Student: The target is a nicotinamide-nucleotide amidohydrolase family protein from Clostridium sp., and the binder is a 68-residue minibinder.

Target sequence: MEKINKICNILIKKNLSIAAAESLTGGMISSEIVSIPGVSSIFKEGIVAYSKDAKINRLNIPRDVIEKFSDVSHQVAELMANNVAKISGARIGISTTGNAGPAGDPVGLVYIGISIDGISYIKELNLNGSRQEIRQETVNILFDTLYKKIKEI

Starting binder: MLEEAFEKLKRKLRERLKQAESKKDAESAMDVWLYLLKMAAKEAGASEEEAERYYKLFAEFVEELRRQ

Folding the sequences together gives this model.
């Protein structure tokens, strides 16, 4: 059984609503979630915040946080996850931000975030490969991490 | 209203730090939670003077956590 199927079944069964804030993954996470029948009851919102201005204006990320820490940082990933959940009224917020390449310093630096009822878990990744491989591996690791966290609830 | 939000944020920050996987993760969380307090103060309509008092209290709380 595909992991996203198991995740969505747990979310539905436990009534754990979820929202996603995506940068480098560009909607891939939201697309996987909506591929599962019945998720309209738990999937509240997916926001692709691909620019710094989108993070500021759509996700209420303070400009000075982005300026101080970069939008590829623990801090921004945590705020993205927390804020997308708050904005959407979801219990879970998930976030991705990072450098898929070929530009970016360093290429492969990625942060994923998971906020559950306002308590966050942030993971720093150092990935290798092409732009698409980095984006896809980010999705895989996010779903692995999310699965482990929601089973503990 | 801001007092209630402040106490809630302190409790959640303690819980967040218990789950931190590294010192870097813990330090980052402390940075972020100041901004969550700033957002709560804005939502509460706090005066600049009232908000600044809670920012100072929060900074003292964070320094206490760092000494632990």
């Amino acid at each position: 059984m595909e992991k996203i199927n198991k995740i969505c079944n747990i979310l539905i069964k436990k009534n754990l609503s979820i929202a996603a804030a995506e940068s480098l993954t560009g909607g891939m996470i939201s697309s996987e979630i909506v591929s599962i029948p019945g998720v309209s009851s738990i999937f509240k919102e997916g926001i692709v915040a691909y620019s710094k201005d989108a993070k500021i204006n759509r996700l209420n990320i303070p400009r000075d946080v982005i300026e101080k820490f970069s939008d590829v940082s623990h801090q921004v990933a945590e705020l993205m996850a927390n804020n997308v959940a708050k904005i959407s009224g979801a219990r879970i917020g998930i976030s991705t931000t990072g450098n898929a390449g070929p530009a970016g310093d360093p290429v492969g630096l990625v942060y994923i975030g998971i906020s559950i009822d306002g308590i966050s878990y942030i993971k720093e990744l150092n990935l290798n490969g092409s732009r698409q491989e980095i984006r896809q591996e980010t999705v895989n690791i996010l779903f692995d991490t999310l699965y482990k966290k929601i089973k503990e609830i | 209203m801001l007092e209630e939000a402040f106490e809630k944020l302190k409790r959640k920050l303690r819980e967040r730090l218990k789950q931190a996987e590294s010192k870097k993760d813990a330090e980052s969380a402390m940075d972020v939670w100041l901004y969550l307090l700033k957002m709560a103060a804005k939502e509460a309509g706090a005066s600049e003077e009232e908000a600044e008092r809670y920012y100072k209290l929060f900074a003292e709380f964070v320094e206490e956590l760092r000494r632990q």

Where does the binder sit?

Tutor: Its second helix lies along a helical face of the target that includes Phe69, Gln75, Glu78 and Leu79, while its first helix meets the target strand around Ile119 and Ser120. None of these binders has been made or assayed, so structures and outcomes alike are computed.

Student: Take K12R with Y35D. Binder Lys12 hydrogen-bonds to the backbone of target Asp117 and touches Ile119; binder Tyr35 rests against target Pro62 and Val65 and bonds to Asp64. In your view, is this variant a gain or a loss for binding?

Tutor: A large predicted loss. No reliable pose emerges, so neither substitution can be singled out.

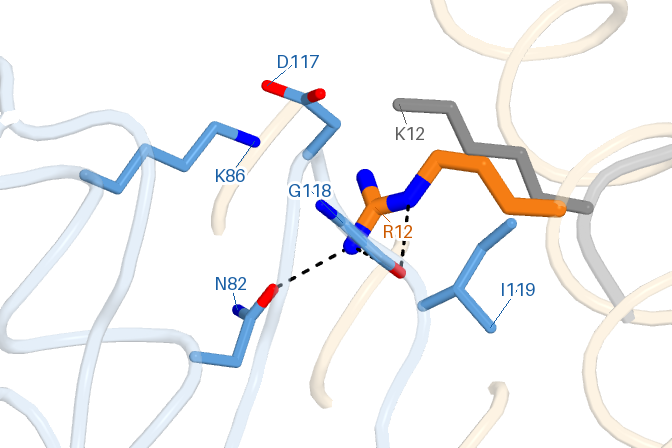
K12R near target Asp117, Gly118 and Ile119, with the old side chain gray, the new one orange and target residues blue. Here and below, any dashes link polar atoms that lie close in one sampled model; the description keeps to bonds found in a majority of the models.

Student: Binder Glu21, in the loop, touches and hydrogen-bonds to target Tyr121, and binder Glu43 forms a salt bridge with target Lys86. Does E21Y with E43R weaken the interaction?

Tutor: Yes, the modelled interaction weakens. Tyr21 lies against target Ile122 and Lys123 and bonds to the Glu124 backbone, while Arg43 finds no lasting partner. Losing the Tyr121 contact may matter, as may placing a positive charge near Lys86.

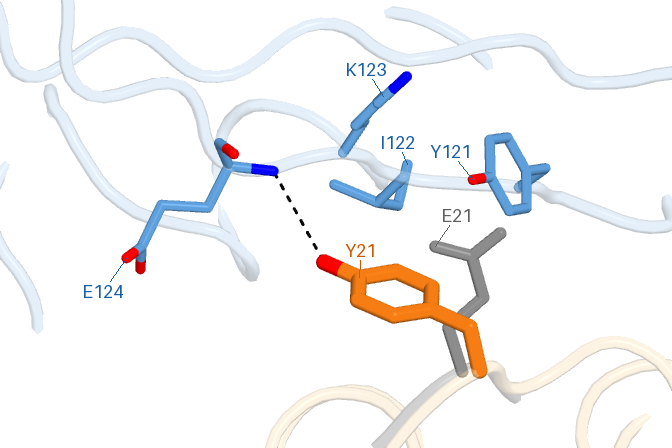
E21Y beside target Tyr121, Ile122, Lys123 and Glu124.

Student: Binder Lys24, early in the second helix, touches target His74 and pairs with Glu124. Would K24M, with Y35L at the tyrosine beside target Asp64, be a gain or a loss?

Tutor: A large computed loss, leaving the binder's placement uncertain. Leucine lacks tyrosine's reach and hydroxyl, which could contribute, but the two effects cannot be separated.

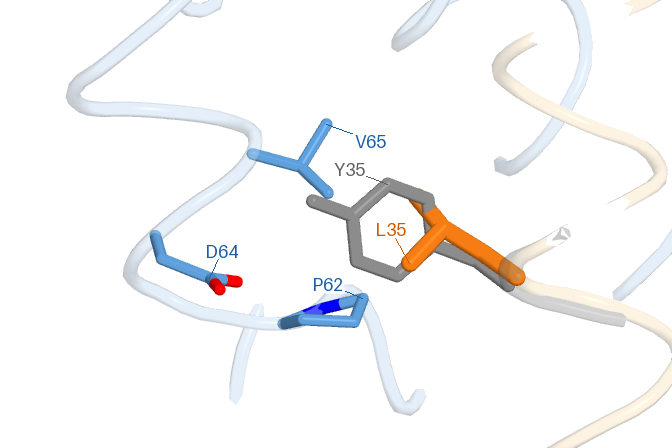
Y35L beside target Pro62, Asp64 and Val65.

Student: Binder Val32 nestles against target Gln75, Glu78 and Leu79, and binder Met39 touches target Asn83. How do you read V32A with M39F, gain or loss?

Tutor: As a large predicted loss, with no dependable pose. Alanine may underfill the middle of the interface, or phenylalanine may crowd its end.

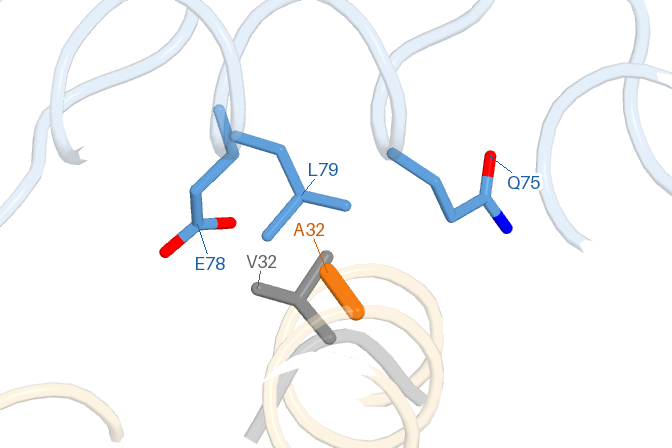
V32A facing target Gln75, Glu78 and Leu79.

Student: Binder Glu15, on the first helix, leans on target Ile119, while binder Leu36, on the second, only grazes target Leu79, Asn82 and Asn83. Does E15I with L36R weaken the interaction?

Tutor: No, the predicted interaction tightens greatly. This variant becomes the reference, the best design so far and the base for further substitutions. Ile15 still touches target Ile119, now matching one hydrophobic side chain with another. Arg36 lies against target Asn82 and hydrogen-bonds to it and to the Gly118 backbone. Arginine's length and donor groups plausibly suit this polar spot, though either substitution could supply the gain.

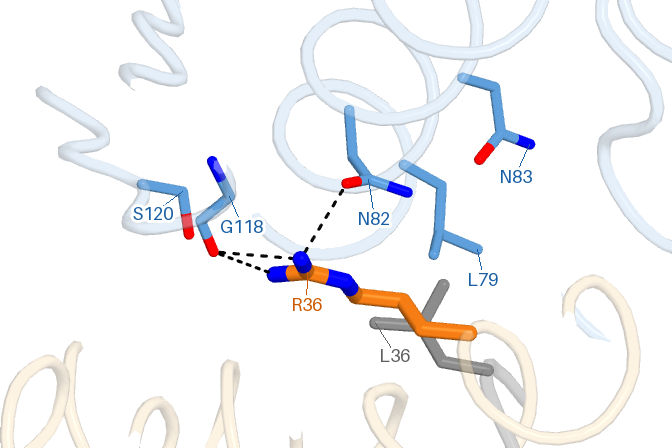
L36R among target Leu79, Asn82, Asn83, Gly118 and Ser120.

Student: Binder Arg16 forms a salt bridge with target Glu78 and bonds to both the backbone and side chain of Ser120. Would R16P, with E43Y replacing the partner of target Lys86, be a gain or a loss?

Tutor: A large expected loss, and the binder has no trustworthy placement. Proline cannot make arginine's bonds and probably disturbs the first helix, although Tyr43 may contribute too.

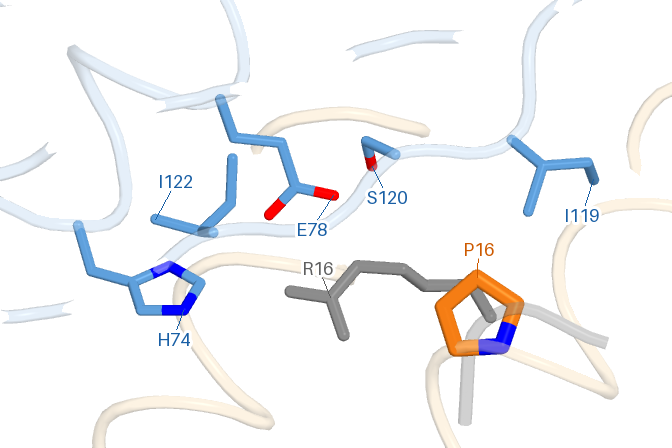
R16P, laid onto the earlier design's pose, near target Glu78, Ile119 and Ser120.

Student: R16L replaces that same arginine, and V32L enlarges the valine touching target Gln75 and Leu79. Is this variant a gain or a loss, in your view?

Tutor: A large loss in the predictions, again without a settled pose. Leucine suits helices, so the missing arginine chemistry may be the trouble, or position 32 may lack room for a longer side chain.

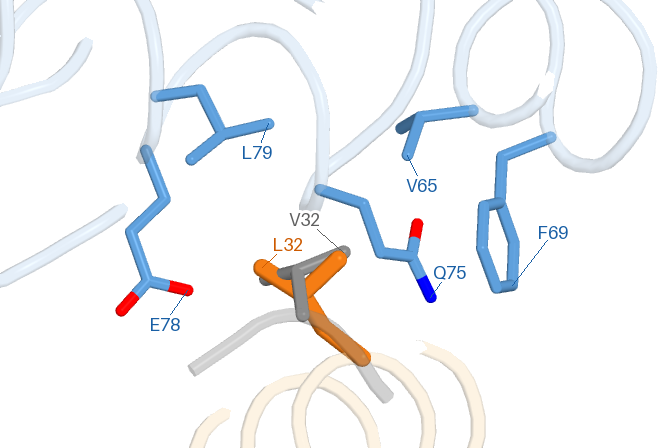
V32L near target Phe69, Gln75, Glu78 and Leu79.

Student: Binder Lys24 pairs with target Glu124, and binder Arg36 links target Asn82 and Gly118. Does K24Y with R36K weaken the interaction?

Tutor: Yes, the computed interaction weakens sharply. Tyr24 trades the salt bridge for contact with target His74, while Lys36 keeps arginine's partners. Binder Lys12 loses touch with target Gly118, and binder Val32 reaches target Glu78. These modest shifts do not explain so large a drop.

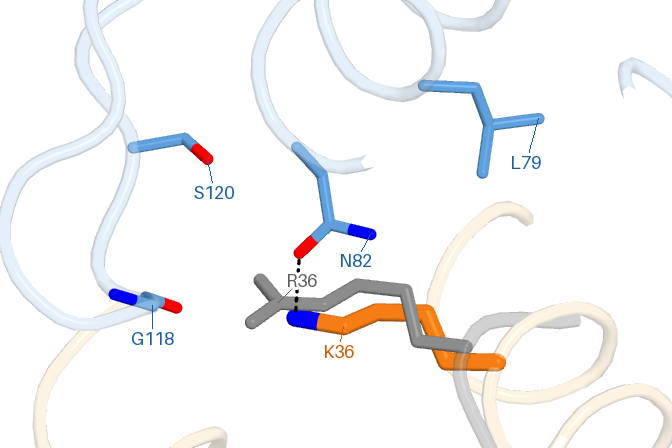
R36K near target Leu79, Asn82, Gly118 and Ser120.

Student: Binder Ser28 sits against target His74 and Gln75, and binder Met39 now touches target Lys86. Would S28E with M39Q be a gain or a loss?

Tutor: A large predicted loss. Glu28 keeps His74 but loses Gln75, and Gln39 only brushes target Asn60 and Lys86. A long, charged side chain may fit poorly where serine sits, though losing methionine's contact could also count.

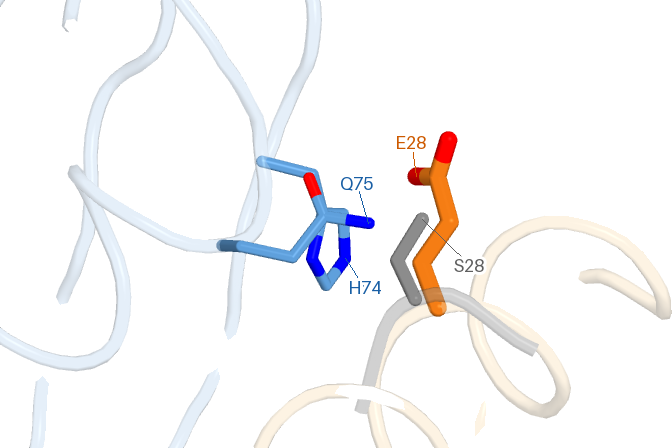
S28E beside target His74 and Gln75.

Student: K24E and E43I replace the binder's salt-bridge partners for target Glu124 and Lys86. Do you see a gain or a loss?

Tutor: Seemingly neither; predicted binding is a wash, and the reference stays. Glu24 sits near the like charge of target Glu124, and Ile43 hardly reaches Lys86. Both bridges appear dispensable, perhaps because water competes for such charges, though a new contact between binder Met39 and target Ile87 may compensate.

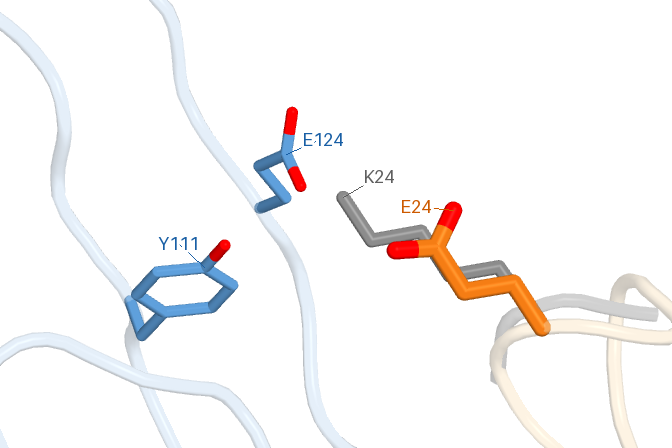
K24E near target Tyr111 and Glu124.

Student: Binder Glu21 bonds to target Tyr121, and binder Tyr35 covers target Pro62, Asp64 and Val65. Does E21N with Y35L weaken the interaction?

Tutor: Yes, it is predicted to weaken. Asn21 bonds to the backbone of target Ile122 instead. Leu35 merely skims target Val65 and Leu79, with no bond to Asp64, and binder Arg36 fits less closely against target Asn82. The missing ring and hydroxyl are a likely cause, though this pair does not isolate them.

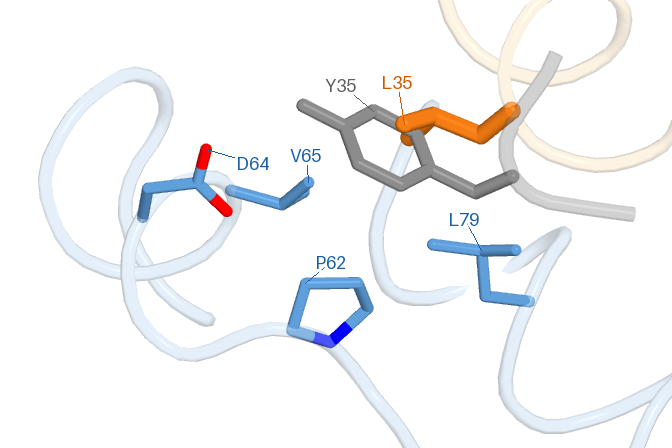
Y35L with target Pro62, Asp64, Val65 and Leu79.

Student: On the second helix, binder Asp31 touches target Phe69 and bonds to Gln75, while binder Ala44 has no regular contact with the target. Would D31F with A44L be a gain or a loss?

Tutor: A predicted gain, and this variant becomes the reference. Phe31 gives up the hydrogen bond but stays against target Phe69. Binder Ser28 gains a bond to the target's Gln75 backbone, and binder Val32 reaches target Glu78. Pairing aromatic rings is a plausible explanation; Leu44 still has no target partner, but could act through the binder's own fold.

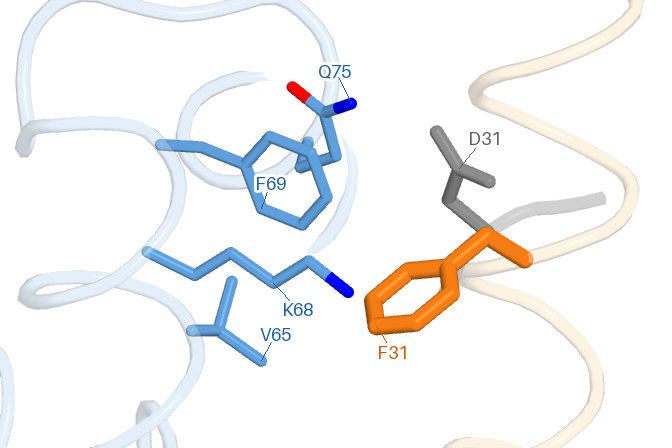
D31F among target Val65, Lys68, Phe69 and Gln75.

Student: Binder Ile15 touches target Ile119, and its neighbor Arg16 ties target Glu78 to Ser120. Is I15Y with R16Y a gain or a loss, as you see it?

Tutor: A large modelled loss, with no convincing pose. Adjacent rings may be too bulky, and tyrosine cannot form the salt bridge. Proline, leucine and tyrosine at position 16 all accompany large losses, suggesting that arginine matters, although it never changes alone.

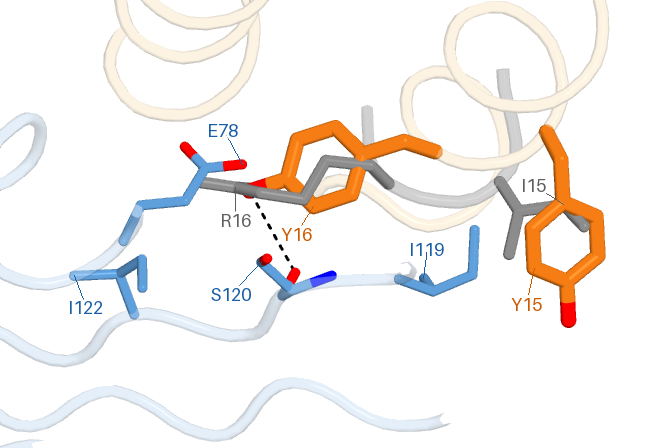
R16Y and I15Y near target Glu78, Ile119, Ser120 and Ile122.

Student: Binder Lys12 meets target Asp117 and Ile119, and binder Glu43 pairs with target Lys86. Does K12P with E43A weaken the interaction?

Tutor: Yes, the predicted interaction is far weaker. Pro12 still touches Ile119 but loses the Asp117 backbone bond, and Ala43 has no stable contact. Binder Arg36 also lets go of target Asn82. Proline may distort the first helix enough to unsettle neighboring contacts.

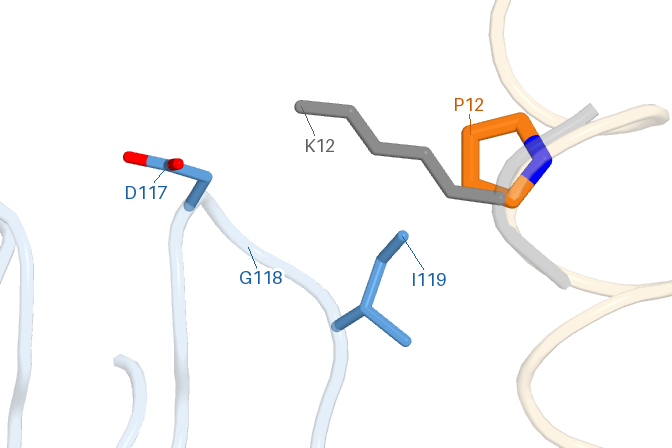
K12P beside target Asp117, Gly118 and Ile119.

Student: Would K12N at that same lysine, with E21N at the loop residue touching target Tyr121, be a gain or a loss?

Tutor: Neither one, by prediction, so the reference stands. Asn12 keeps target Ile119 without the Asp117 bond, which therefore looks optional. Asn21 holds Tyr121 and adds a bond to the target's Ile122 backbone. Binder Gln19 gains a bond to target Lys149, while binder Lys24 loses its salt bridge. This tolerance of Asn21 points toward Y35L in their earlier shared loss.

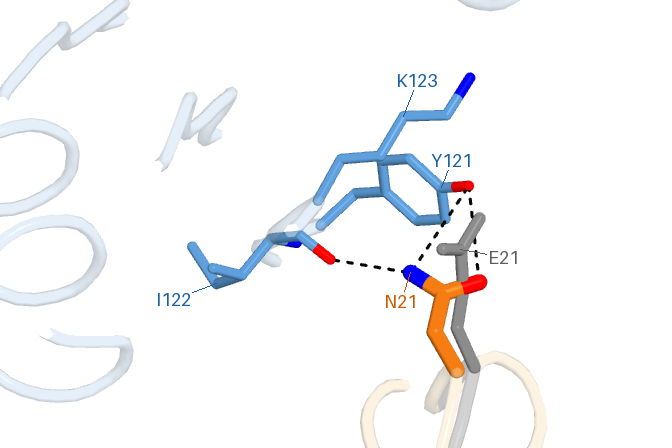
E21N beside target Tyr121, Ile122 and Lys123.

Student: E21D shortens that partner of target Tyr121, and D25W replaces a second-helix aspartate touching target His74. Is this variant a gain or a loss, in your view?

Tutor: A large computed loss. Neither new residue keeps hold of the target, and binder Lys24 and Ser28 both leave target His74, with Ser28 also losing its bond to Gln75. Tryptophan's bulk may displace this end of the helix, or aspartate may serve the loop poorly.

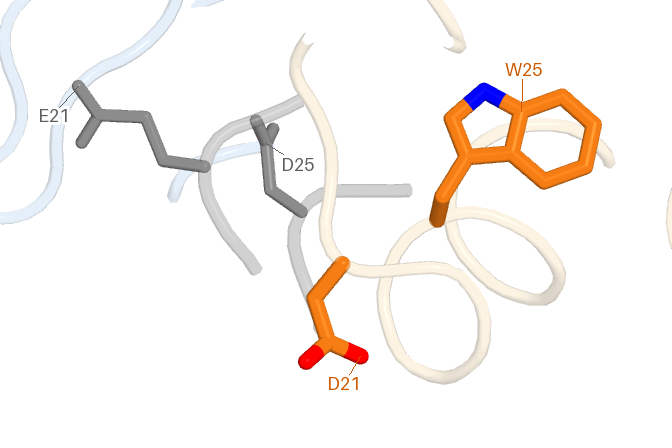
E21D and D25W, with the old binder laid onto the new pose.

Student: Which design comes out best overall?

Tutor: The reference carrying E15I, D31F, L36R and A44L. Its predicted binding is far better than the starting binder's, and its interface is modelled with confidence.

Final sequence: MLEEAFEKLKRKLRIRLKQAESKKDAESAMFVWLYRLKMAAKELGASEEEAERYYKLFAEFVEELRRQ

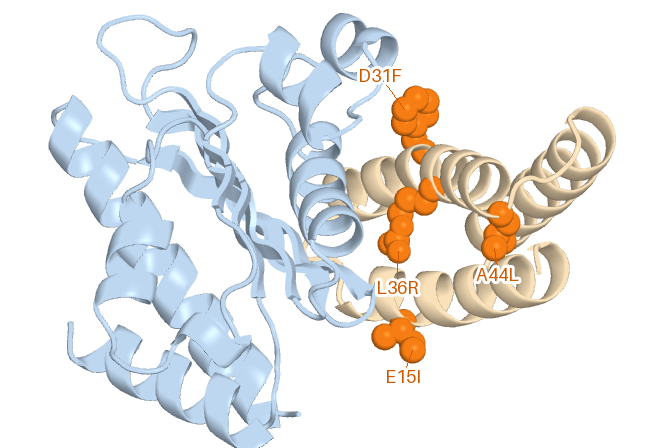
The whole final complex, with the target pale blue, the binder pale orange and side chains that differ from the start as orange spheres.

Student: What does this target want from a binder?

Tutor: The predictions favor arginines that link the target's helical face to its neighboring strand and loop: binder Arg16 to target Glu78 and Ser120, and binder Arg36 to target Asn82 and Gly118. Around them, they favor hydrophobic or aromatic side chains: Ile15 on target Ile119, Phe31 on target Phe69, a valine-sized residue at 32 against target Leu79, and Tyr35, whose hydroxyl can reach target Asp64. Binder position 28 seems to suit a small residue, and position 21 a polar one that reaches target Tyr121.

The outlying salt bridges from binder positions 24 and 43 look negotiable. The predictions argue against proline in the first helix, replacing Arg16 or Tyr35, resizing Val32, and adding bulk at 25 or 28. Because the substitutions come in pairs, each preference for a single position remains an inference.